Nanobody variants against a TetR-type protein

The target was an HTH TetR-type domain-containing protein, or possibly one domain of it. Its binding site was a mostly helical surface where nonpolar side chains lay among amides and charged groups, bordered by loops.

Target sequence: MTSAPSRKKQPQRVRRQLLEVAARLSLEQGVAAVTLDAVSQAAGVSKGGLLHHFPNKLALLDALFDDLVARFDSALDEAMAGDDVEKGRFTRAYLGVCFALDAEAEAQGWQMLTIALLAEPHLKERWREWVARRSAQFAATDSSPSCLLARFAADGVWLSDLMRSHDIEAPTRAILLQKLNALSLE

Starting nanobody (VHH): EVQLVESGGGLVQAGGSLRLSCAASGFTSDIYIDYWYRQAPGKQRVVVASITDLGSTVYSNSVKGRFTISRDNAKNTVYLQMNSLKPEDTAVYYCARQVYGSRFYRWHWGQGTQVTVSS

Predicted structure:
């Protein structure tokens, strides 16, 4: 008389385990190496068990994308909750999250996973939809050309960090953030 | 527990000067930018000036040339020297710190100090 609650809890644990394994495989071997067979073997879950959660590769990649976006949304929401100034608040949150150096996120390769997932046409479209929703949601406070320029620059800094294409020293990084924050308040 | 405490506000005649202070305590060695904001009655809070931990400054156009932001790292204190004050400068002045280091990005605010410039 004790099996029902245990069964419900186990599916969520298995699902999370599968996602973590898939993210690690994507980091280590690229998204093309992420197959249902590879994930089930690395996670120690039967193929039938994996298919219960992810009937195909696209479903698995969708779930990885969901985790990535949820993480980003959570960081943005927390940054906005601590910012008392409504004008440009989303833009400043976007800047802060992009400028933050998170050693744990870098170690797990979430930035590289983002690039790999956006190579899938379906996920690229979902990213475009996310951008459109957030732009519309914050249009009253963050739709100015100055705010847009600041968010474009944030994307550039994020990409530069990923590619290690610019050796931006900490003093320069602070000045960049300072100037871009000022744009959010124009 | 982090804290920003403003002081130095008060009543001053137009053309006069005031110096505001913001004492910071409880912050770790994160990377940050310090700001002065102000809020006039019935208006939105707006930026006045900012300074990085290494001394780079930015000013709003309305105060450029009249106000100077500075910091004393030994005292962990940020200052706003306000000269040639105008009645339009009347506001509650807030100290704020944006932390953006290796941990999650956050804004921290002081309680504010009233500045009143009489004509």
């Amino acid at each position: 008389m004790t099996s029902a609650p245990s069964r419900k809890k186990q599916p969520q644990r298995v699902r999370r385990q599968l996602l973590e394994v898939a993210a690690r495989l994507s980091l280590e071997q690229g998204v093309a190496a992420v197959t249902l067979d590879a994930v089930s073997q690395a996670a120690g879950v039967s193929k039938g068990g994996l298919l219960h959660h992810f009937p195909n590769k696209l479903a698995l990649l969708d779930a990885l994308f969901d985790d990535l976006v949820a993480r980003f949304d959570s960081a943005l929401d927390e940054a906005m909750a601590g910012d008392d100034v409504e004008k440009g608040r989303f833009t400043r949150a976007y800047l802060g999250v992009c400028f933050a150096l998170d050693a744990e996120a870098e170690a797990q390769g979430w930035q590289m996973l983002t690039i790999a997932l956006l190579a899938e046409p379906h996920l690229k479209e979902r990213w475009r939809e996310w951008v459109a929703r957030r732009s519309a949601q914050f249009a009253a406070t963050d739709s100015s050309p100055s705010c847009l320029l600041a968010r474009f620059a944030a994307d550039g800094v994020w990409l530069s960090d990923l590619m290690r294409s610019h050796d931006i020293e900490a003093p320069t990084r602070a000045i960049l953030l300072q100037k871009l924050n000022a744009l959010s308040l124009e | 527990e982090v804290q920003l405490v403003e002081s130095g506000g008060g009543l001053v005649q137009a053309g006069g000067s005031l110096r505001l202070s913001c004492a910071a305590s409880g912050f770790t060695s994160d990377i940050y930018i310090d700001y002065w904001y102000r809020q006039a009655p019935g208006k939105q809070r707006v930026v006045v000036a900012s300074i990085t931990d290494l001394g780079s400054t930015v000013y709003s156009n309305s105060v450029k040339g009249r106000f100077t932001i500075s910091r004393d790292n030994a005292k962990n204190t940020v200052y706003l020297q306000m000269n040639s004050l105008k009645p339009e400068d009347t506001a509650v002045y807030y100290c704020a710190r944006q932390v953006y280091g290796s941990r999650f990005y956050r804004w921290h605010w002081g309680q504010g100090t009233q500045v009143t410039v009489s004509s």

All structures here were predicted, and the binding outcomes were computed from them rather than measured. Numbering is sequential along each chain and follows no antibody scheme.

At the start, the binder's CDR1 and CDR2 loops lay along the target helix carrying Q178 and N181. CDR3 reached toward target A79 and G96, while framework residues met the target loop around D84 and V85. Each trial made one or more replacements in the incumbent, the best design up to that point.

Trial 1. I33W/Y35R replaced two CDR1 residues: I33, which rested against target L177 and Q178, and Y35, which hydrogen-bonded to target N181. Predicted binding strength was far lower than for the incumbent, and the variant could not be placed reliably on the target. The bulky indole or the new charge may have fitted poorly, but their effects could not be separated.

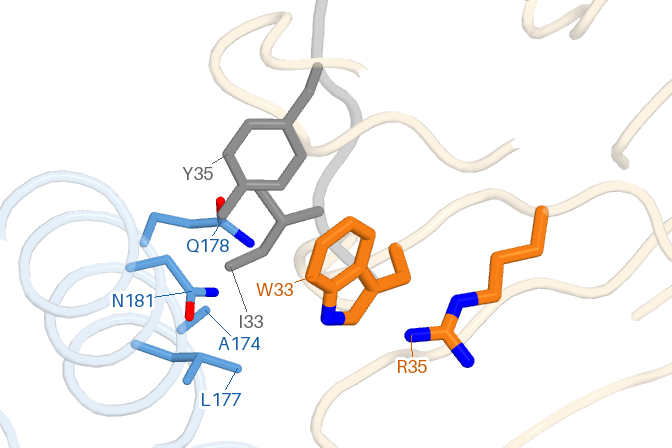
I33W/Y35R is shown beside target A174, L177, Q178 and N181, with old side chains gray, new ones orange and target residues blue. Here and below, any dashes link polar atoms that lie close in one sampled model; the text counts only contacts that most of the models share.

Trial 2. Y35M/F104V replaced the tyrosine bonded to target N181 and a CDR3 phenylalanine with no lasting target contact. In the model, the pair made the binder much less sticky, leaving no dependable bound arrangement. Methionine lacks tyrosine's rigid ring and hydroxyl, though valine might also have disturbed CDR3.

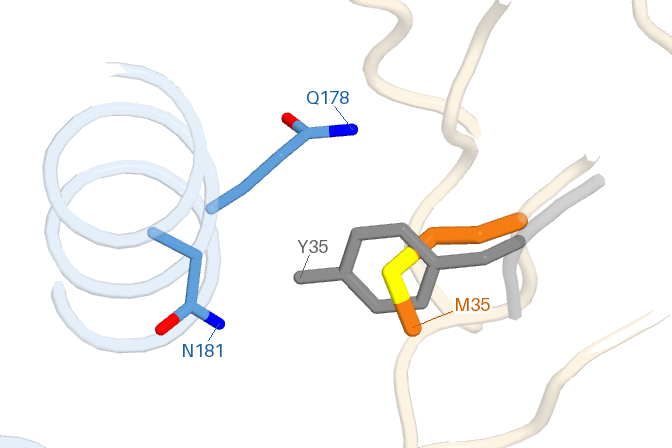
Y35M is shown with target Q178 and N181.

Trial 3. S56G removed a CDR2 side chain. The serine had touched target I175 and hydrogen-bonded to target Q178 through both backbone and side chain. With glycine there, affinity was expected to fall sharply, and the binder's position became uncertain. Losing the hydroxyl while loosening the backbone probably weakened the hold on Q178.

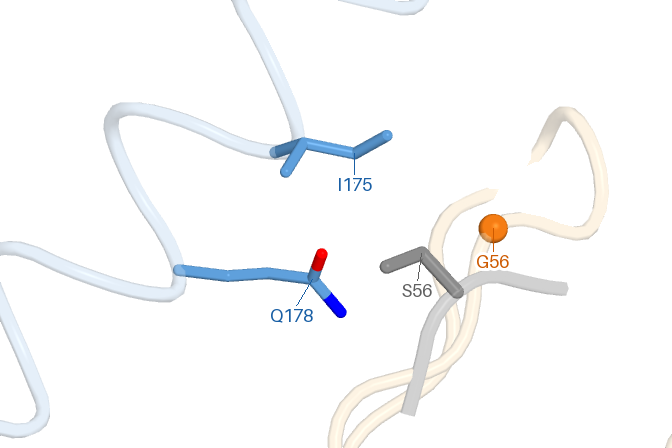
S56G is shown with target I175 and Q178.

Trial 4. I33A/Y105Q changed the isoleucine lying on target L177 and Q178 and the CDR3 tyrosine lying on target A79 and G96. Computed binding came out far below the incumbent's, with no trustworthy complex to inspect. Both replacements removed nonpolar surface, so either could have cost the binder useful packing.

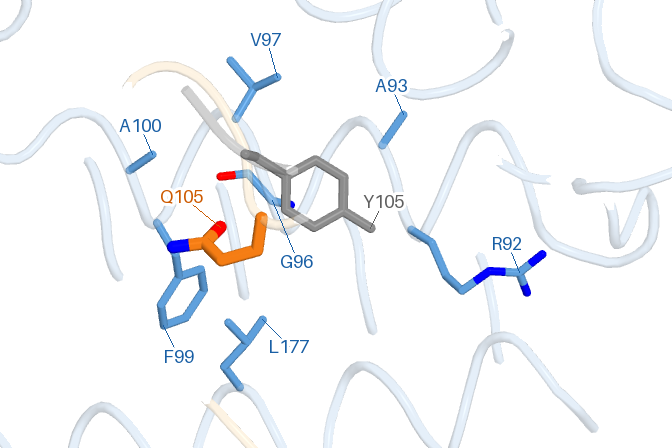
Y105Q is shown near target R92, G96, V97 and A100.

Trial 5. Y35K alone put lysine in place of the tyrosine bonded to target N181. This rendered the modelled binder far less sticky, and it found no convincing position on the target. A long, flexible, positively charged side chain apparently suited this spot poorly, although which property mattered was unclear.

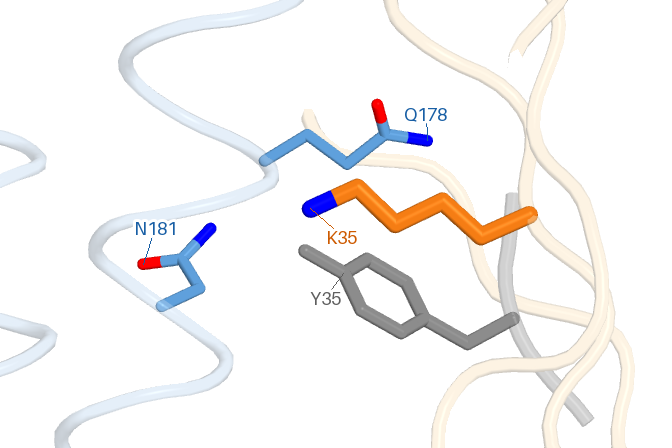
Y35K is shown with target Q178 and N181.

Trial 6. S56R/F104R introduced arginines in place of the serine that engaged target I175 and Q178 and the phenylalanine that had no regular partner. Affinity was predicted to drop steeply, and no reliable placement emerged. Arginine may have been too large for the serine's position, but F104R could have contributed.

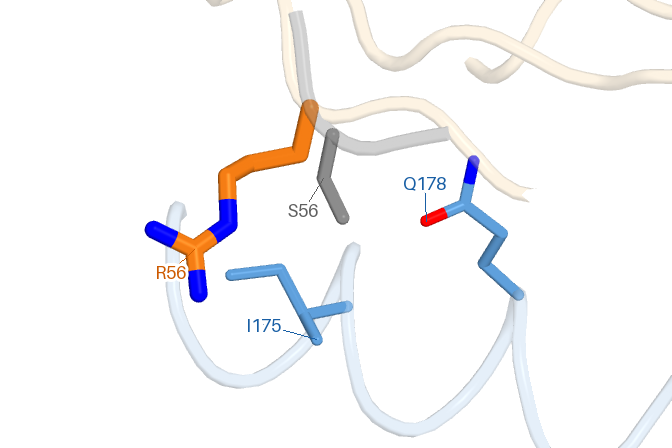
S56R is shown with target I175 and Q178.

Trial 7. Y35D/T57S replaced the tyrosine bonded to target N181 and a CDR2 threonine that only grazed target Q178. Predicted binding seemed level with the incumbent, so the starting design stayed. D35 made no persistent contact and S57 still grazed Q178, while binder I33, S50 and L54 gained packing against target A174, Q178 and I175, respectively. Those gains may have offset the lost hydrogen bond, which was dispensable in this pair.

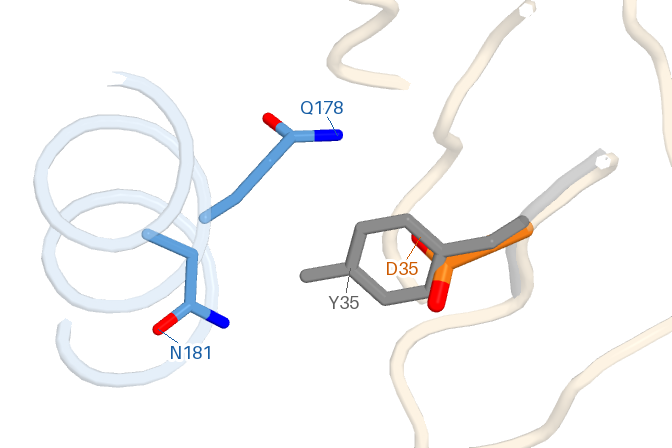
Y35D is shown with target Q178 and N181.

Trial 8. V58L lengthened a CDR2 side chain that leaned on target Q178. In the prediction it made the binder stickier, and the variant became the incumbent. L58 kept that contact and also reached target K179. Glutamine and lysine have polar tips on hydrocarbon stems, and leucine probably covered those stems better than valine could.

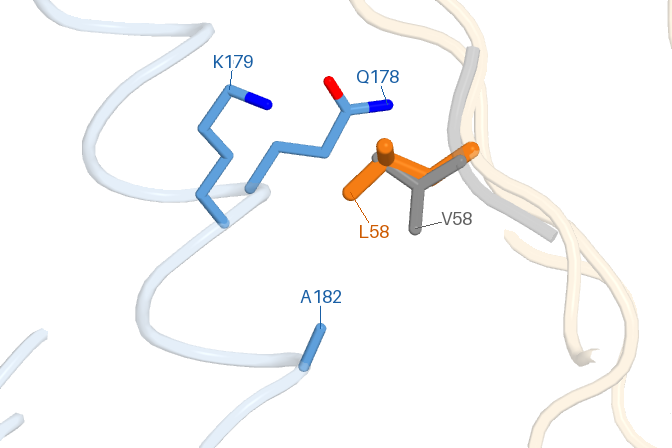
V58L is shown with target Q178, K179 and A182.

Trial 9. L58N exchanged the leucine spanning target Q178 and K179 for an amide of similar size. With asparagine there, expected affinity fell a long way, so leucine was retained. N58 touched only Q178. Taken with valine, this suggested that the position rewarded both nonpolar character and reach.

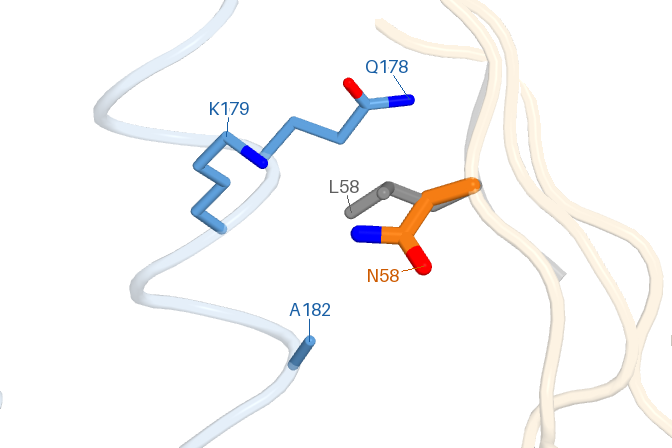
L58N is shown with target Q178, K179 and A182.

Trial 10. F104Y added a hydroxyl to the CDR3 ring that lacked a consistent target contact. Computed binding strength was about equal to the incumbent's, and phenylalanine stayed. Y104 found no steady partner either, so the hydroxyl presumably had little to add.

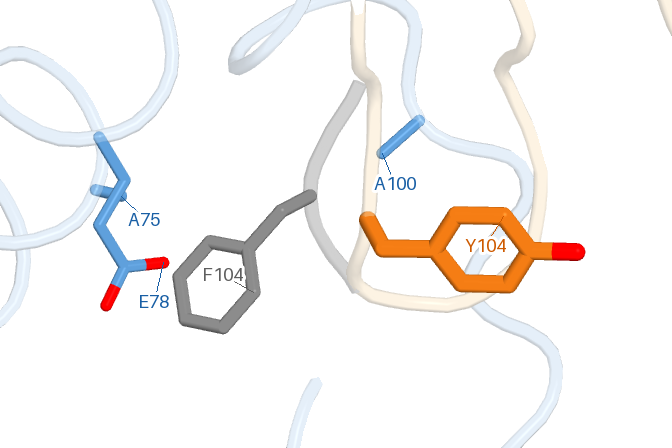
F104Y is shown with target A75, E78 and A100.

Trial 11. I31L/L54T changed a CDR1 isoleucine with no stable target contact and a CDR2 leucine resting on target P171. Together they made the modelled binder stickier, and both were carried forward. L31 now packed against target L101, while the smaller T54 still met P171. The added nonpolar contact was a plausible cause, but neither replacement was tested alone.

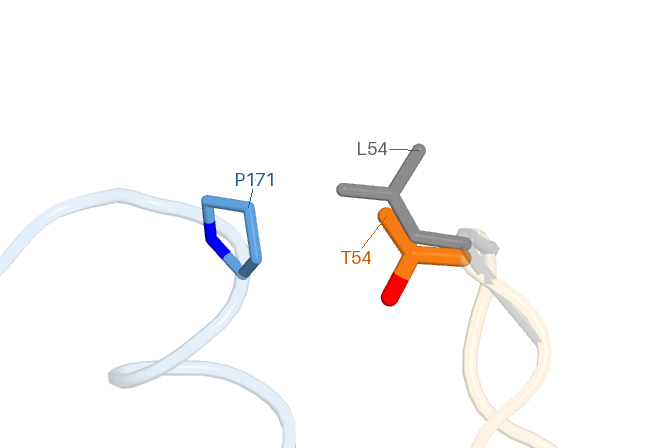
L54T is shown with target P171.

Trial 12. Y105F/W107S altered two CDR3 aromatics. In this incumbent, Y105 lay against target A75, G96, V97 and A100, while W107 hydrogen-bonded to target D83 and packed against it and R92. Affinity was predicted to fall, and the pair was dropped. F105 touched target A79 and G96, and S107 merely brushed target G82. Losing the indole's packing and hydrogen bond seemed the likelier cause, although Y105F could have shared in it.

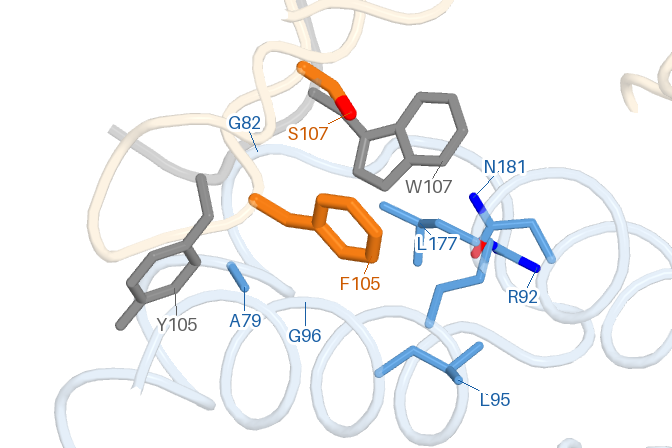
Y105F/W107S is shown near target A79, G82, R92 and G96.

Trial 13. Y105L replaced the same tyrosine, on target A75, G96, V97 and A100, with an aliphatic residue. Predicted binding strength roughly matched that of the incumbent, which was kept. L105 sat against target A79 and G96, and binder F104 picked up contact with target E78. Nonpolar bulk without a ring apparently sufficed, perhaps helped by that neighbouring contact.

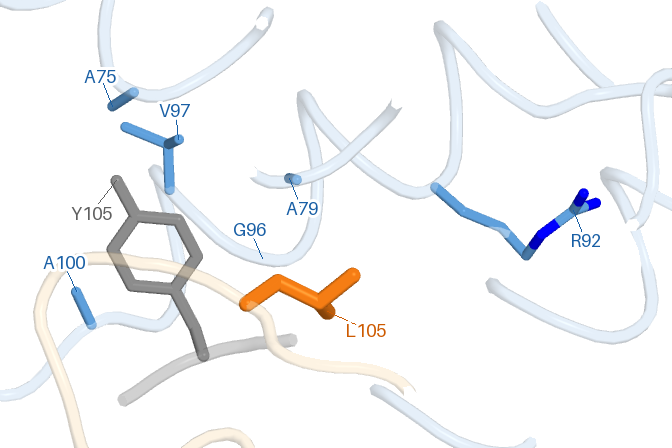
Y105L is shown near target A75, A79, G96, V97 and A100.

Trial 14. I33D/S56N replaced the isoleucine on target L177 and Q178 and the serine that touched target I175 and bonded to Q178. The pair left the binder far less sticky in the model, without a credible bound position, and was not kept. Burying a carboxylate against leucine is costly, and asparagine may have disrupted the serine's hydrogen-bond geometry, so either could have been responsible.

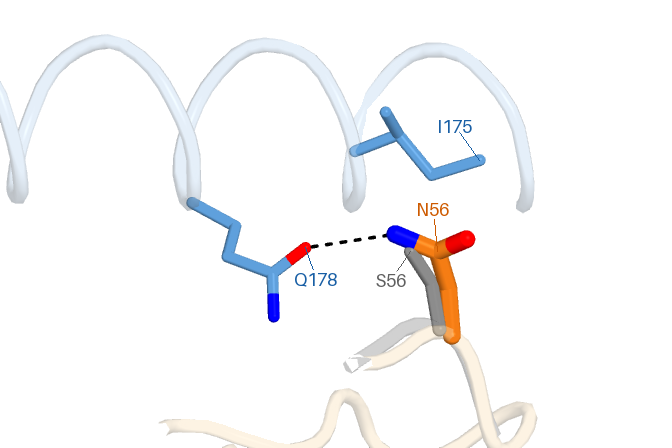
S56N is shown with target I175 and Q178.

Trial 15. D53N/Y100K changed a CDR2 aspartate that skimmed target A174 and a CDR3 tyrosine lying on target A174 and L177. With this pair, affinity was expected to rise, and the variant became the incumbent. N53 still only skimmed A174. Binder K100 packed against target A100, hydrogen-bonded to its backbone and formed a salt bridge with target D102. Elsewhere, binder R103 gained a salt bridge to target E78 and F104 gained packing on target A75 and E78, while Y105 lost target V97 and W107 lost target R92. Both replacements made the binder more positive, which may have suited these acidic residues, but neither could be credited alone.

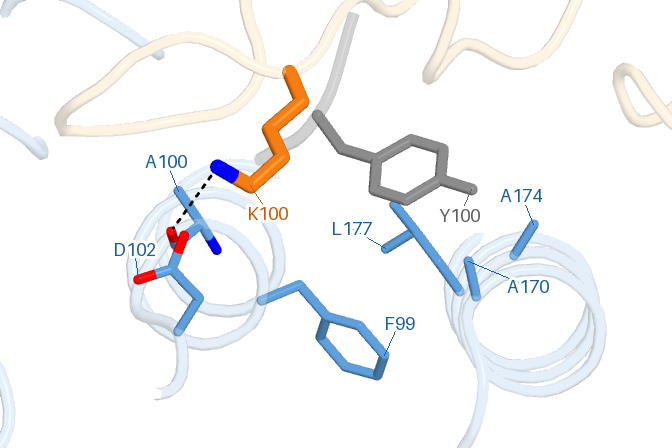
Y100K is shown near target A100, D102, A174 and L177.

The best design overall carried I31L/D53N/L54T/V58L/Y100K. It was predicted to bind far better than the start, with a confidently modelled interface.

Final sequence: EVQLVESGGGLVQAGGSLRLSCAASGFTSDLYIDYWYRQAPGKQRVVVASITNTGSTLYSNSVKGRFTISRDNAKNTVYLQMNSLKPEDTAVYYCARQVKGSRFYRWHWGQGTQVTVSS

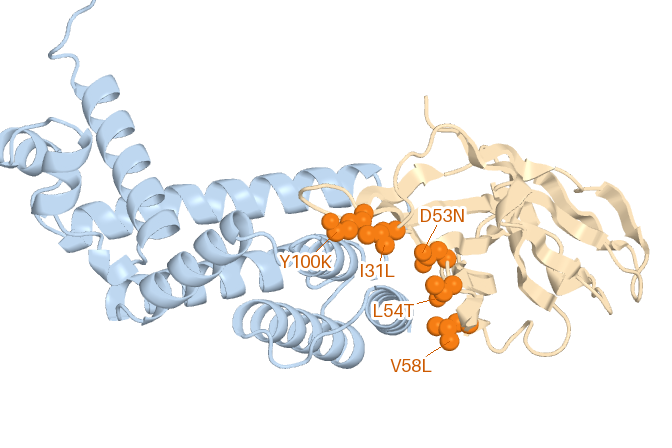
The whole final complex is shown with the target pale blue, the binder pale orange and the side chains that differ from the start as orange spheres.

Along the target helix bearing Q178, the predictions favored a binder with medium-sized nonpolar side chains at 33 and 58, and small hydroxyl-bearing ones at 50 and 56 to bond with that glutamine. Binder Y35 and Q98 supplied hydrogen bonds to target N181. At the target loop from G82 to V85, binder W107 and W109 provided large rings that also hydrogen-bonded, and R45 provided a positive charge. The roles of binder positions 45, 50, 98 and 109 rested on modelled contacts alone.

In CDR3, the predictions favored nonpolar bulk at 105 and positive side chains facing target D102 and E78, as at 100, 103 and 106. The gains from I31L/L54T and D53N/Y100K were supported only as pairs. The clearest things to avoid were glycine at 56, asparagine at 58 and lysine at 35, although aspartate at 35 was tolerated alongside T57S. Less directly, the paired predictions argued against other long, flexible residues at 35, larger residues at 56, marked changes of size or charge at 33, and loss of the tryptophan at 107.